The target is an acyltransferase from Bacteroidota.

Target sequence: MIGKNATLEVGSGYINNNVEIHCCSSIKIGNKIAIAKRVTIRDSDTHVIDGDKERASLPIEIGNKVWIGTGAMVLKGVKIGDGAIIAAGAIVTKDVPAGCMAGGVPAKIIKRDVTWS

Starting binder sequence: DDDLLDELIDLFLKLLFEFFQSLDPSADYRFILTVQDEEGDKKKKKFVIVLRARQNGNDEAAKELQKQFKKAFKRFSSKNGADGIELRFKSLN

Every structure and effect reported here is a computational prediction, not a measurement.

## Variant 1: positions 31 and 37

Two mutations are made in the binder's first strand: F to V at position 31 and D to E at position 37. F31 pairs backbone to backbone with target V10, and D37 makes a backbone hydrogen bond to target N5.

The variant far outperforms the starting design in silico and becomes the incumbent. V31 keeps the pairing, while E37 only grazes target K4 and N5. Elsewhere, binder E18 and A27 gain hydrogen bonds to target N17 and S12, and binder D28 forms a salt bridge with target K32. The benefit may come from how the whole binder settles, and neither mutation can be credited alone.

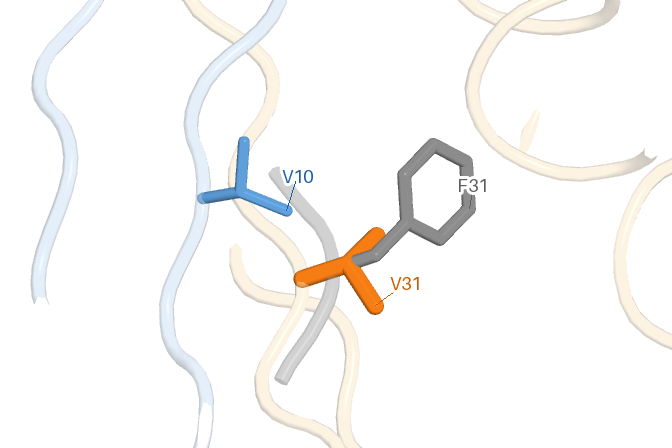
F to V at position 31 beside target V10, with the old side chain in gray, the new one in orange and the target in blue. Dashes in these pictures mark polar contacts in a single prediction; the text follows the consensus of the predictions, so the two can differ.

## Variant 2: position 6

The mutation is D to Q at position 6, in the binder's first helix, where D6 just brushes target M1.

In silico, this underperforms the incumbent by a wide margin. Q6 packs against M1, and binder L13 gains contact with target M1 and I2. However, the binder's E18 hydrogen bond and D28 salt bridge disappear, as does its F20 contact with target S12. These distant losses may matter, but the contacts do not show why Q causes them.

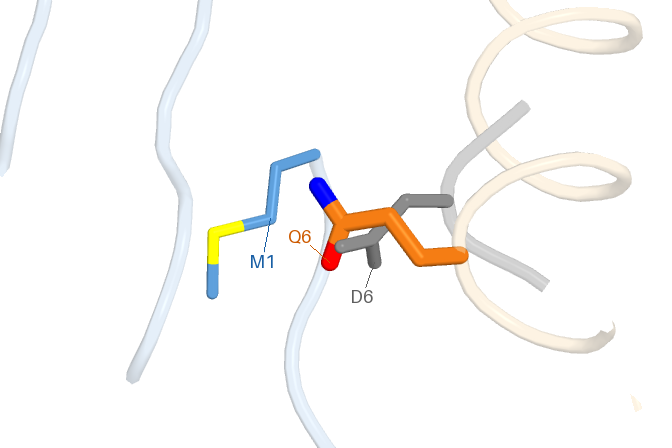
D to Q at position 6, with target M1.

## Variant 3: positions 2 and 27

This variant combines D to E at position 2 with A to N at position 27. D2, in the first helix, forms a salt bridge with target K4, and the loop residue A27 makes a backbone hydrogen bond to target S12.

The pair strongly underperforms in silico. Both new residues keep those interactions, but binder D10 loses its hydrogen bond to the backbone of target M1, and the E18 and D28 links go again. A small shift in the binder's seating could be responsible.

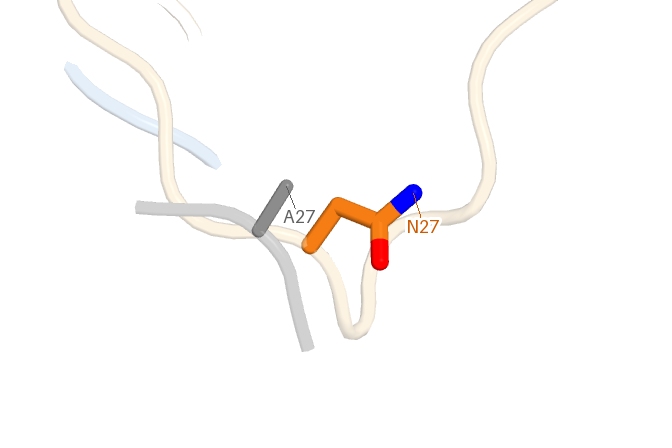
A to N at position 27, with no target residue near enough to draw.

## Variant 4: positions 20 and 33

The mutations are F to L at position 20 and L to S at position 33. From the helix, F20 rests against target V10, G11 and S12. From the strand, L33 touches target I2 and pairs with the backbone of target L8.

The result falls far below the incumbent in silico, with no reliable placement of the binder. Removing an aromatic ring and making a hydrophobic side chain small and polar probably strips away too much packing, though the two effects cannot be separated.

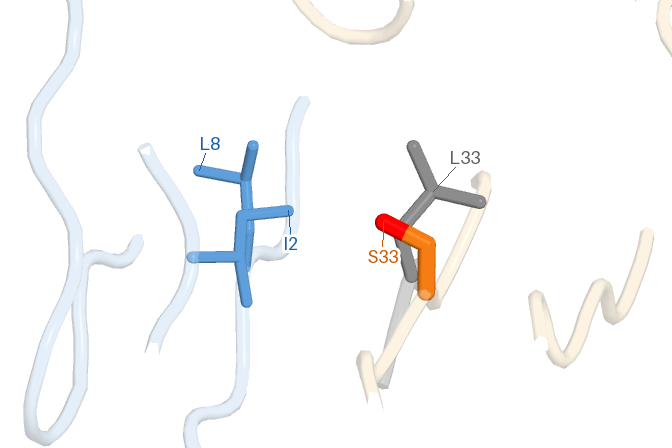
L to S at position 33, with target I2 and L8.

## Variant 5: position 2

Here D to E at position 2 is made alone, replacing the binder's salt-bridge partner for target K4.

It underperforms heavily in silico. E2 holds no stable contact with the target, and the binder's E18 and D28 links vanish. This mutation could therefore account for variant 3's drop by itself. The salt bridge survives in that variant, so its loss is not the whole explanation, but keeping the charge is evidently not enough.

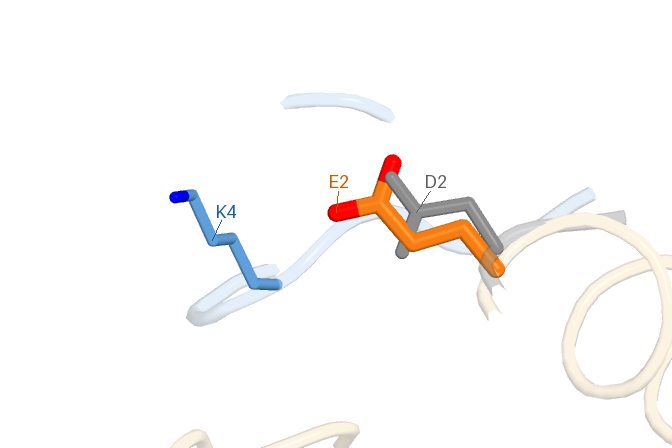
D to E at position 2, with target K4.

## Variant 6: position 9

The mutation is I to T at position 9, a helix residue lying against target M1 and I2.

This variant outperforms the incumbent in silico and replaces it. T9 keeps both contacts and adds a hydrogen bond to the backbone of I2. Binder D10 now packs against M1, and binder L13 against M1 and I2, although the D28 salt bridge is lost. Threonine likely suits this spot because its methyl group can meet nonpolar side chains while its hydroxyl reaches the exposed backbone.

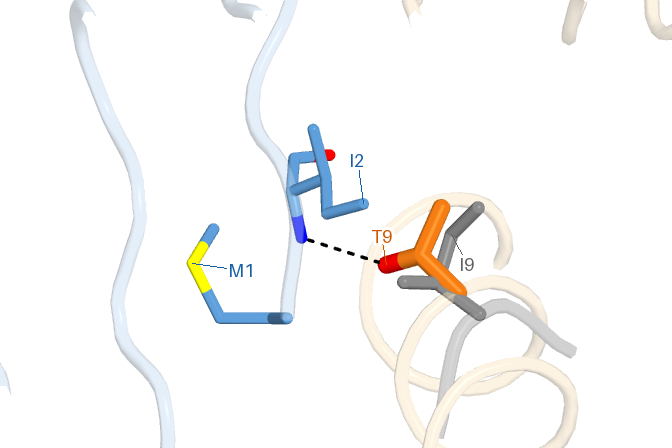
I to T at position 9, with target M1 and I2.

## Variant 7: positions 6 and 17

Two helix residues change: D to E at position 6 and F to L at position 17. In the incumbent, D6 packs against target M1, and F17 against target I15 and I21.

Together they underperform in silico. E6 still touches M1, while L17 keeps I15 but trades I21 for target V19. Binder F20 moves from target G11 and S12 to I15, and binder T9 loses M1. The smaller leucine may fill this hydrophobic patch less well, though it is not tested alone.

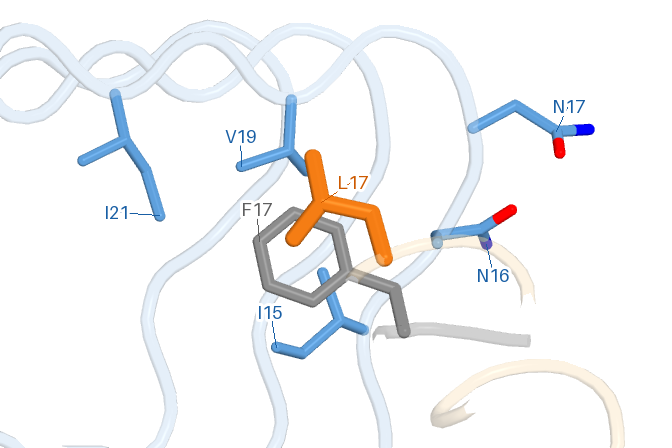
F to L at position 17, with target I15, N16, N17, V19 and I21.

## Variant 8: positions 13 and 36

The variant carries L to F at position 13 and Q to N at position 36. L13, in the helix, contacts target M1, I2 and I21, while Q36, in the strand, scarcely reaches target N5.

The incumbent outperforms it in silico. F13 keeps those contacts and adds target L8, and N36 remains marginal. The ring might crowd a site that leucine already fills, but the contacts show no clear cause.

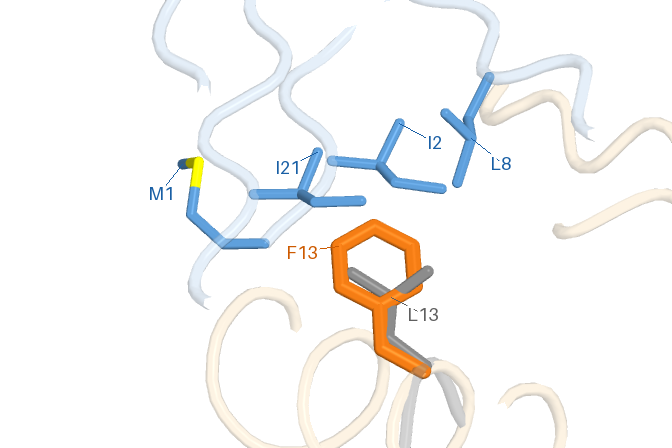
L to F at position 13, with target M1, I2, L8 and I21.

## Variant 9: positions 5 and 37

The mutations are L to K at position 5 and E to N at position 37. L5, in the helix, lightly touches target I2 and K4. In the incumbent, E37 lies against K4 and hydrogen-bonds to target N5 through both backbone and side chain.

This variant underperforms severely in silico, and no dependable bound structure emerges. Adding a positive charge and removing a negative one near the target's K4 may make the electrostatics unfavorable.

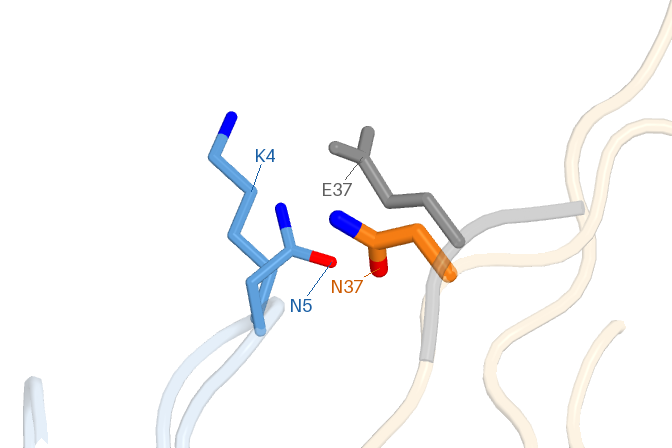
E to N at position 37, overlaid on the incumbent's pose, with target K4 and N5.

## Variant 10: positions 16 and 36

This one pairs L to Y at position 16 with Q to H at position 36. Both old residues are peripheral, with L16 in the helix grazing target V10 and Q36 grazing target N5.

In silico, the combination underperforms. Y16 packs against V10 and H36 stays marginal. Binder F17 and F20 gain contacts, but binder A27 and Y29 lose backbone hydrogen bonds to target S12, and Y29 also loses one to target N31. The added bulk may displace that binder loop.

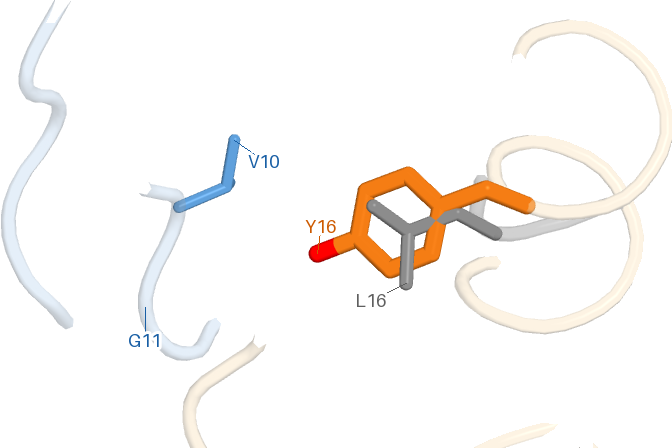
L to Y at position 16, with target V10 and G11.

## Variant 11: position 32

The mutation is I to V at position 32, where the binder's strand packs against target E9.

The variant is about level with the incumbent in silico and is not kept. V32 makes the same contact. Both residues are beta-branched and suit a strand, so the extra carbon of isoleucine appears dispensable.

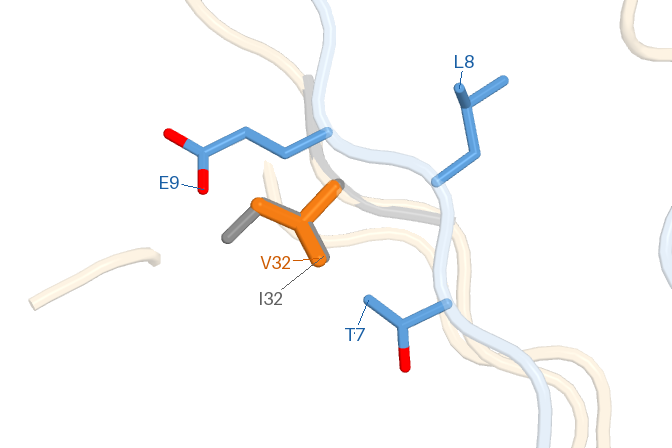
I to V at position 32, with target T7, L8 and E9.

## Variant 12: positions 6 and 33

The changes are D to A at position 6 and L to M at position 33. D6 touches target M1, while L33 touches target I2 and pairs with target L8.

Performance in silico is essentially unchanged, so the incumbent stays. A6 and M33 preserve all these contacts. Methionine seems an adequate hydrophobic substitute, and position 6 apparently needs no negative charge, which leaves variant 2 hard to explain.

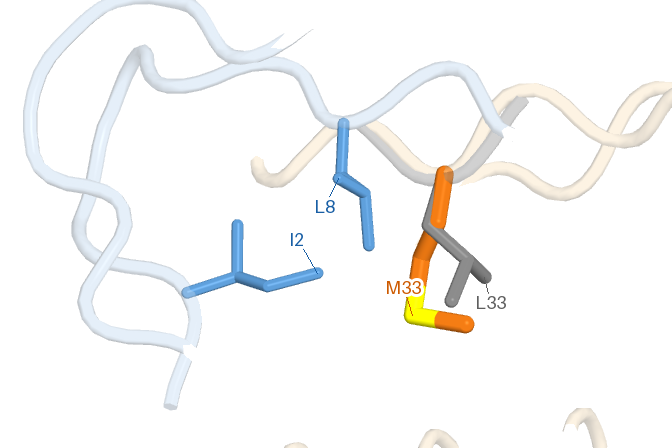
L to M at position 33, with target I2 and L8.

## Variant 13: positions 27 and 35

The mutations are A to S at position 27 and V to D at position 35. A27 bonds through its backbone to target S12. The strand residue V35 packs against target I2, G3 and K4 and pairs with the backbones of target N5 and A6.

The variant greatly underperforms in silico, and the binder's position becomes uncertain. D35 is the likelier cause, though it is not isolated, since aspartate favors strands poorly and puts a charge against nonpolar I2.

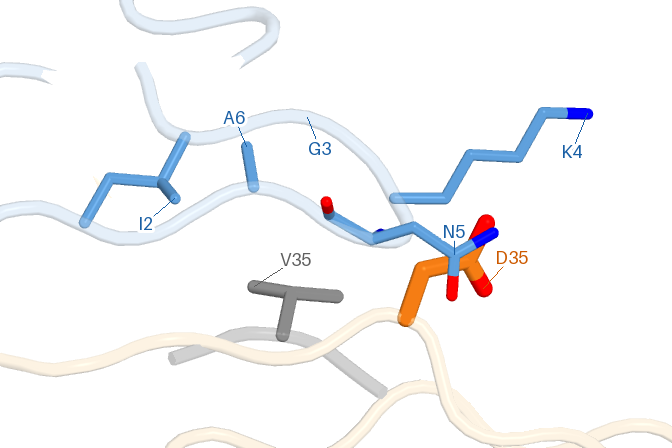
V to D at position 35, overlaid on the incumbent's pose, with target I2, G3, K4, N5 and A6.

## Variant 14: positions 5 and 37

L to K at position 5 is now combined with E to I at position 37. L5 grazes target I2 and K4, and E37 contacts K4 and hydrogen-bonds to target N5.

The incumbent far outperforms this pair in silico, and no trustworthy pose is found. As in variant 9, the binder becomes more positive near target K4. Both variants add K5 and remove E37, so either change could be responsible.

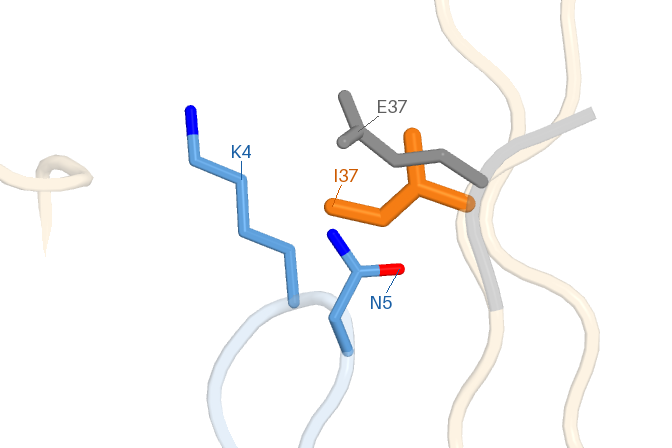
E to I at position 37, overlaid on the incumbent's pose, with target K4 and N5.

## Variant 15: positions 9 and 21

The helix receives T to I at position 9 and Q to A at position 21. T9 packs against target M1 and I2 and bonds to the I2 backbone. Q21 packs against target Y14 and hydrogen-bonds to target N17 and the backbone of target I15.

In silico, this underperforms by a large margin. I9 keeps the packing without the hydrogen bond, and A21 only skims target G13 and Y14. Binder L13 loses I2, and binder A27 and Y29 lose their bonds to target S12. Reversing variant 6 probably explains part of the drop, with the loss of Q21's polar contacts adding to it.

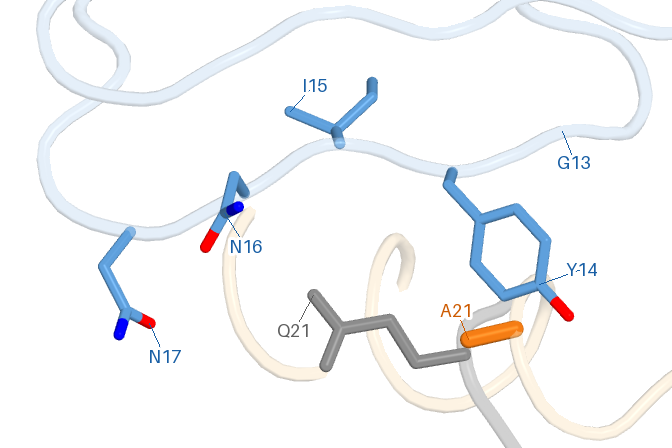
Q to A at position 21, with target G13, Y14, I15, N16 and N17.

## Variant 16: positions 20 and 31

The mutations are F to Y at position 20 and V to Y at position 31. F20 lies against target V10, G11 and S12, and V31 pairs with the backbone of V10.

The variant outperforms the incumbent in silico, and both mutations are carried forward. Y20 packs against target V10 and I15 and hydrogen-bonds to the backbones of V10 and G11, while Y31 keeps the strand pairing. Binder F17, P25 and Y29 gain contacts with target V19, G13 and G11 respectively, although A27 and Y29 lose backbone hydrogen bonds. Y20's hydroxyl is a plausible source of the gain, but Y31 may contribute.

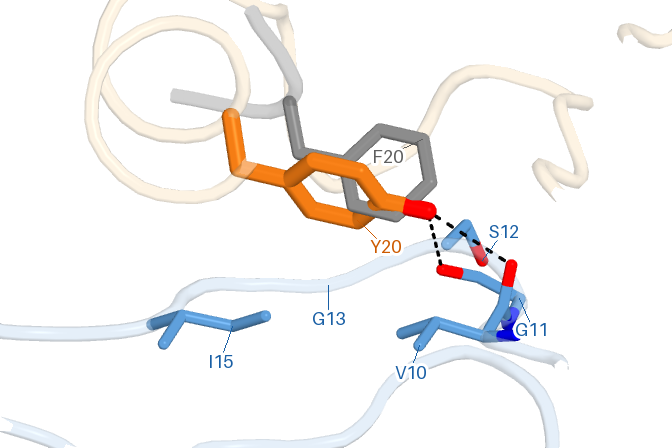
F to Y at position 20, with target V10, G11, S12, G13 and I15.

## Variant 17: positions 6 and 34

This variant has D to E at position 6 and T to S at position 34. D6 packs against target M1, and the strand residue T34 hydrogen-bonds to target T7.

It roughly matches the incumbent in silico and is not adopted. E6 keeps its contact, while S34 touches T7 without the hydrogen bond, suggesting that bond matters little. The apparent tolerance of E6 also points to L17 as the cause of variant 7's decline.

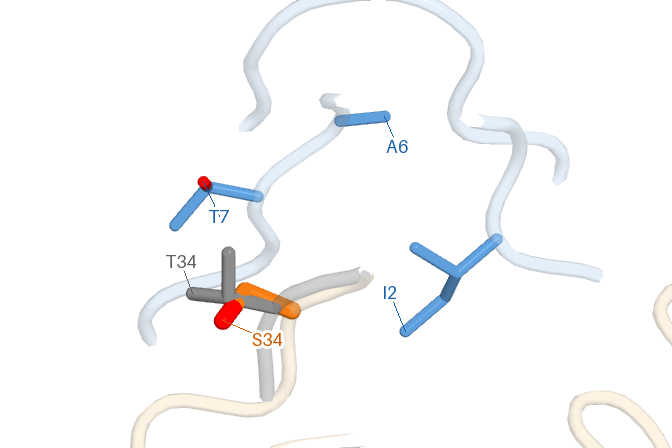
T to S at position 34, with target I2, A6 and T7.

## Variant 18: positions 10 and 32

The mutations are D to P at position 10 and I to P at position 32. D10, in the helix, packs against target M1 and bonds to its backbone, while I32 touches target E9.

The variant falls far short of the incumbent in silico, with no credible bound arrangement. Proline lacks an amide hydrogen and restricts the backbone, so it probably disrupts the helix, the pairing strand or both.

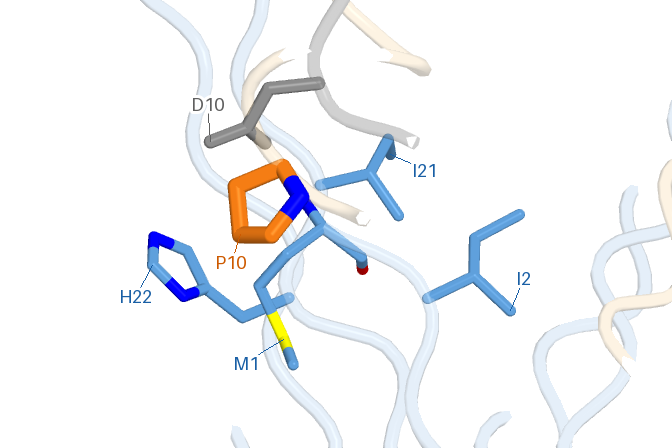
D to P at position 10, overlaid on the incumbent's pose, with target M1, I2, I21 and H22.

## The final design and what the target favors

Variant 16 is the best design overall. It carries T9, Y20, Y31 and E37, far outperforms the starting design in silico, and has a confidently predicted interface.

Final binder sequence: DDDLLDELTDLFLKLLFEFYQSLDPSADYRYILTVQEEEGDKKKKKFVIVLRARQNGNDEAAKELQKQFKKAFKRFSSKNGADGIELRFKSLN

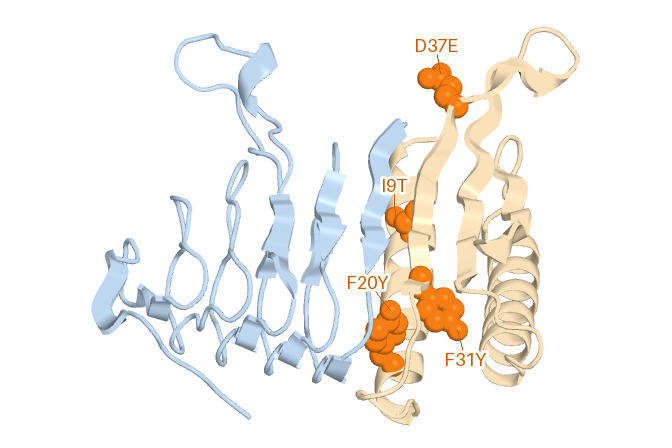
The final complex, with the target in pale blue, the binder in pale orange and side chains that differ from the start as orange spheres.

The predictions favor a binder strand that pairs with the target from N5 to V10, through binder positions 31, 33 and 35. Position 31 keeps its pairing with F, V or Y. Near target I2, hydrophobic side chains are preferred, with L or M at 33 and V at 35. Position 32 accepts I or V, and 34 accepts T or S. Binder R30 adds a salt bridge to target E9, though it is never varied.

Alongside, the binder's helix covers target M1, I2, I15, V19 and I21, with L13 and F17 the favored residues. Side chains that both pack and hydrogen-bond to target backbone appear especially useful, as with T9, D10, Y20 and Q21. Near target K4, the predictions favor keeping binder D2, L5 and E37.

They disfavor E at binder position 2 and Q at 6, although A and E at 6 seem tolerated. From paired mutations, and so less certainly, they also argue against positive charge near target K4, small polar or charged residues at 33 and 35, aromatic bulk at 13 and 16, smaller side chains at 17, 20 and 21, and proline within the contacting helix or strand.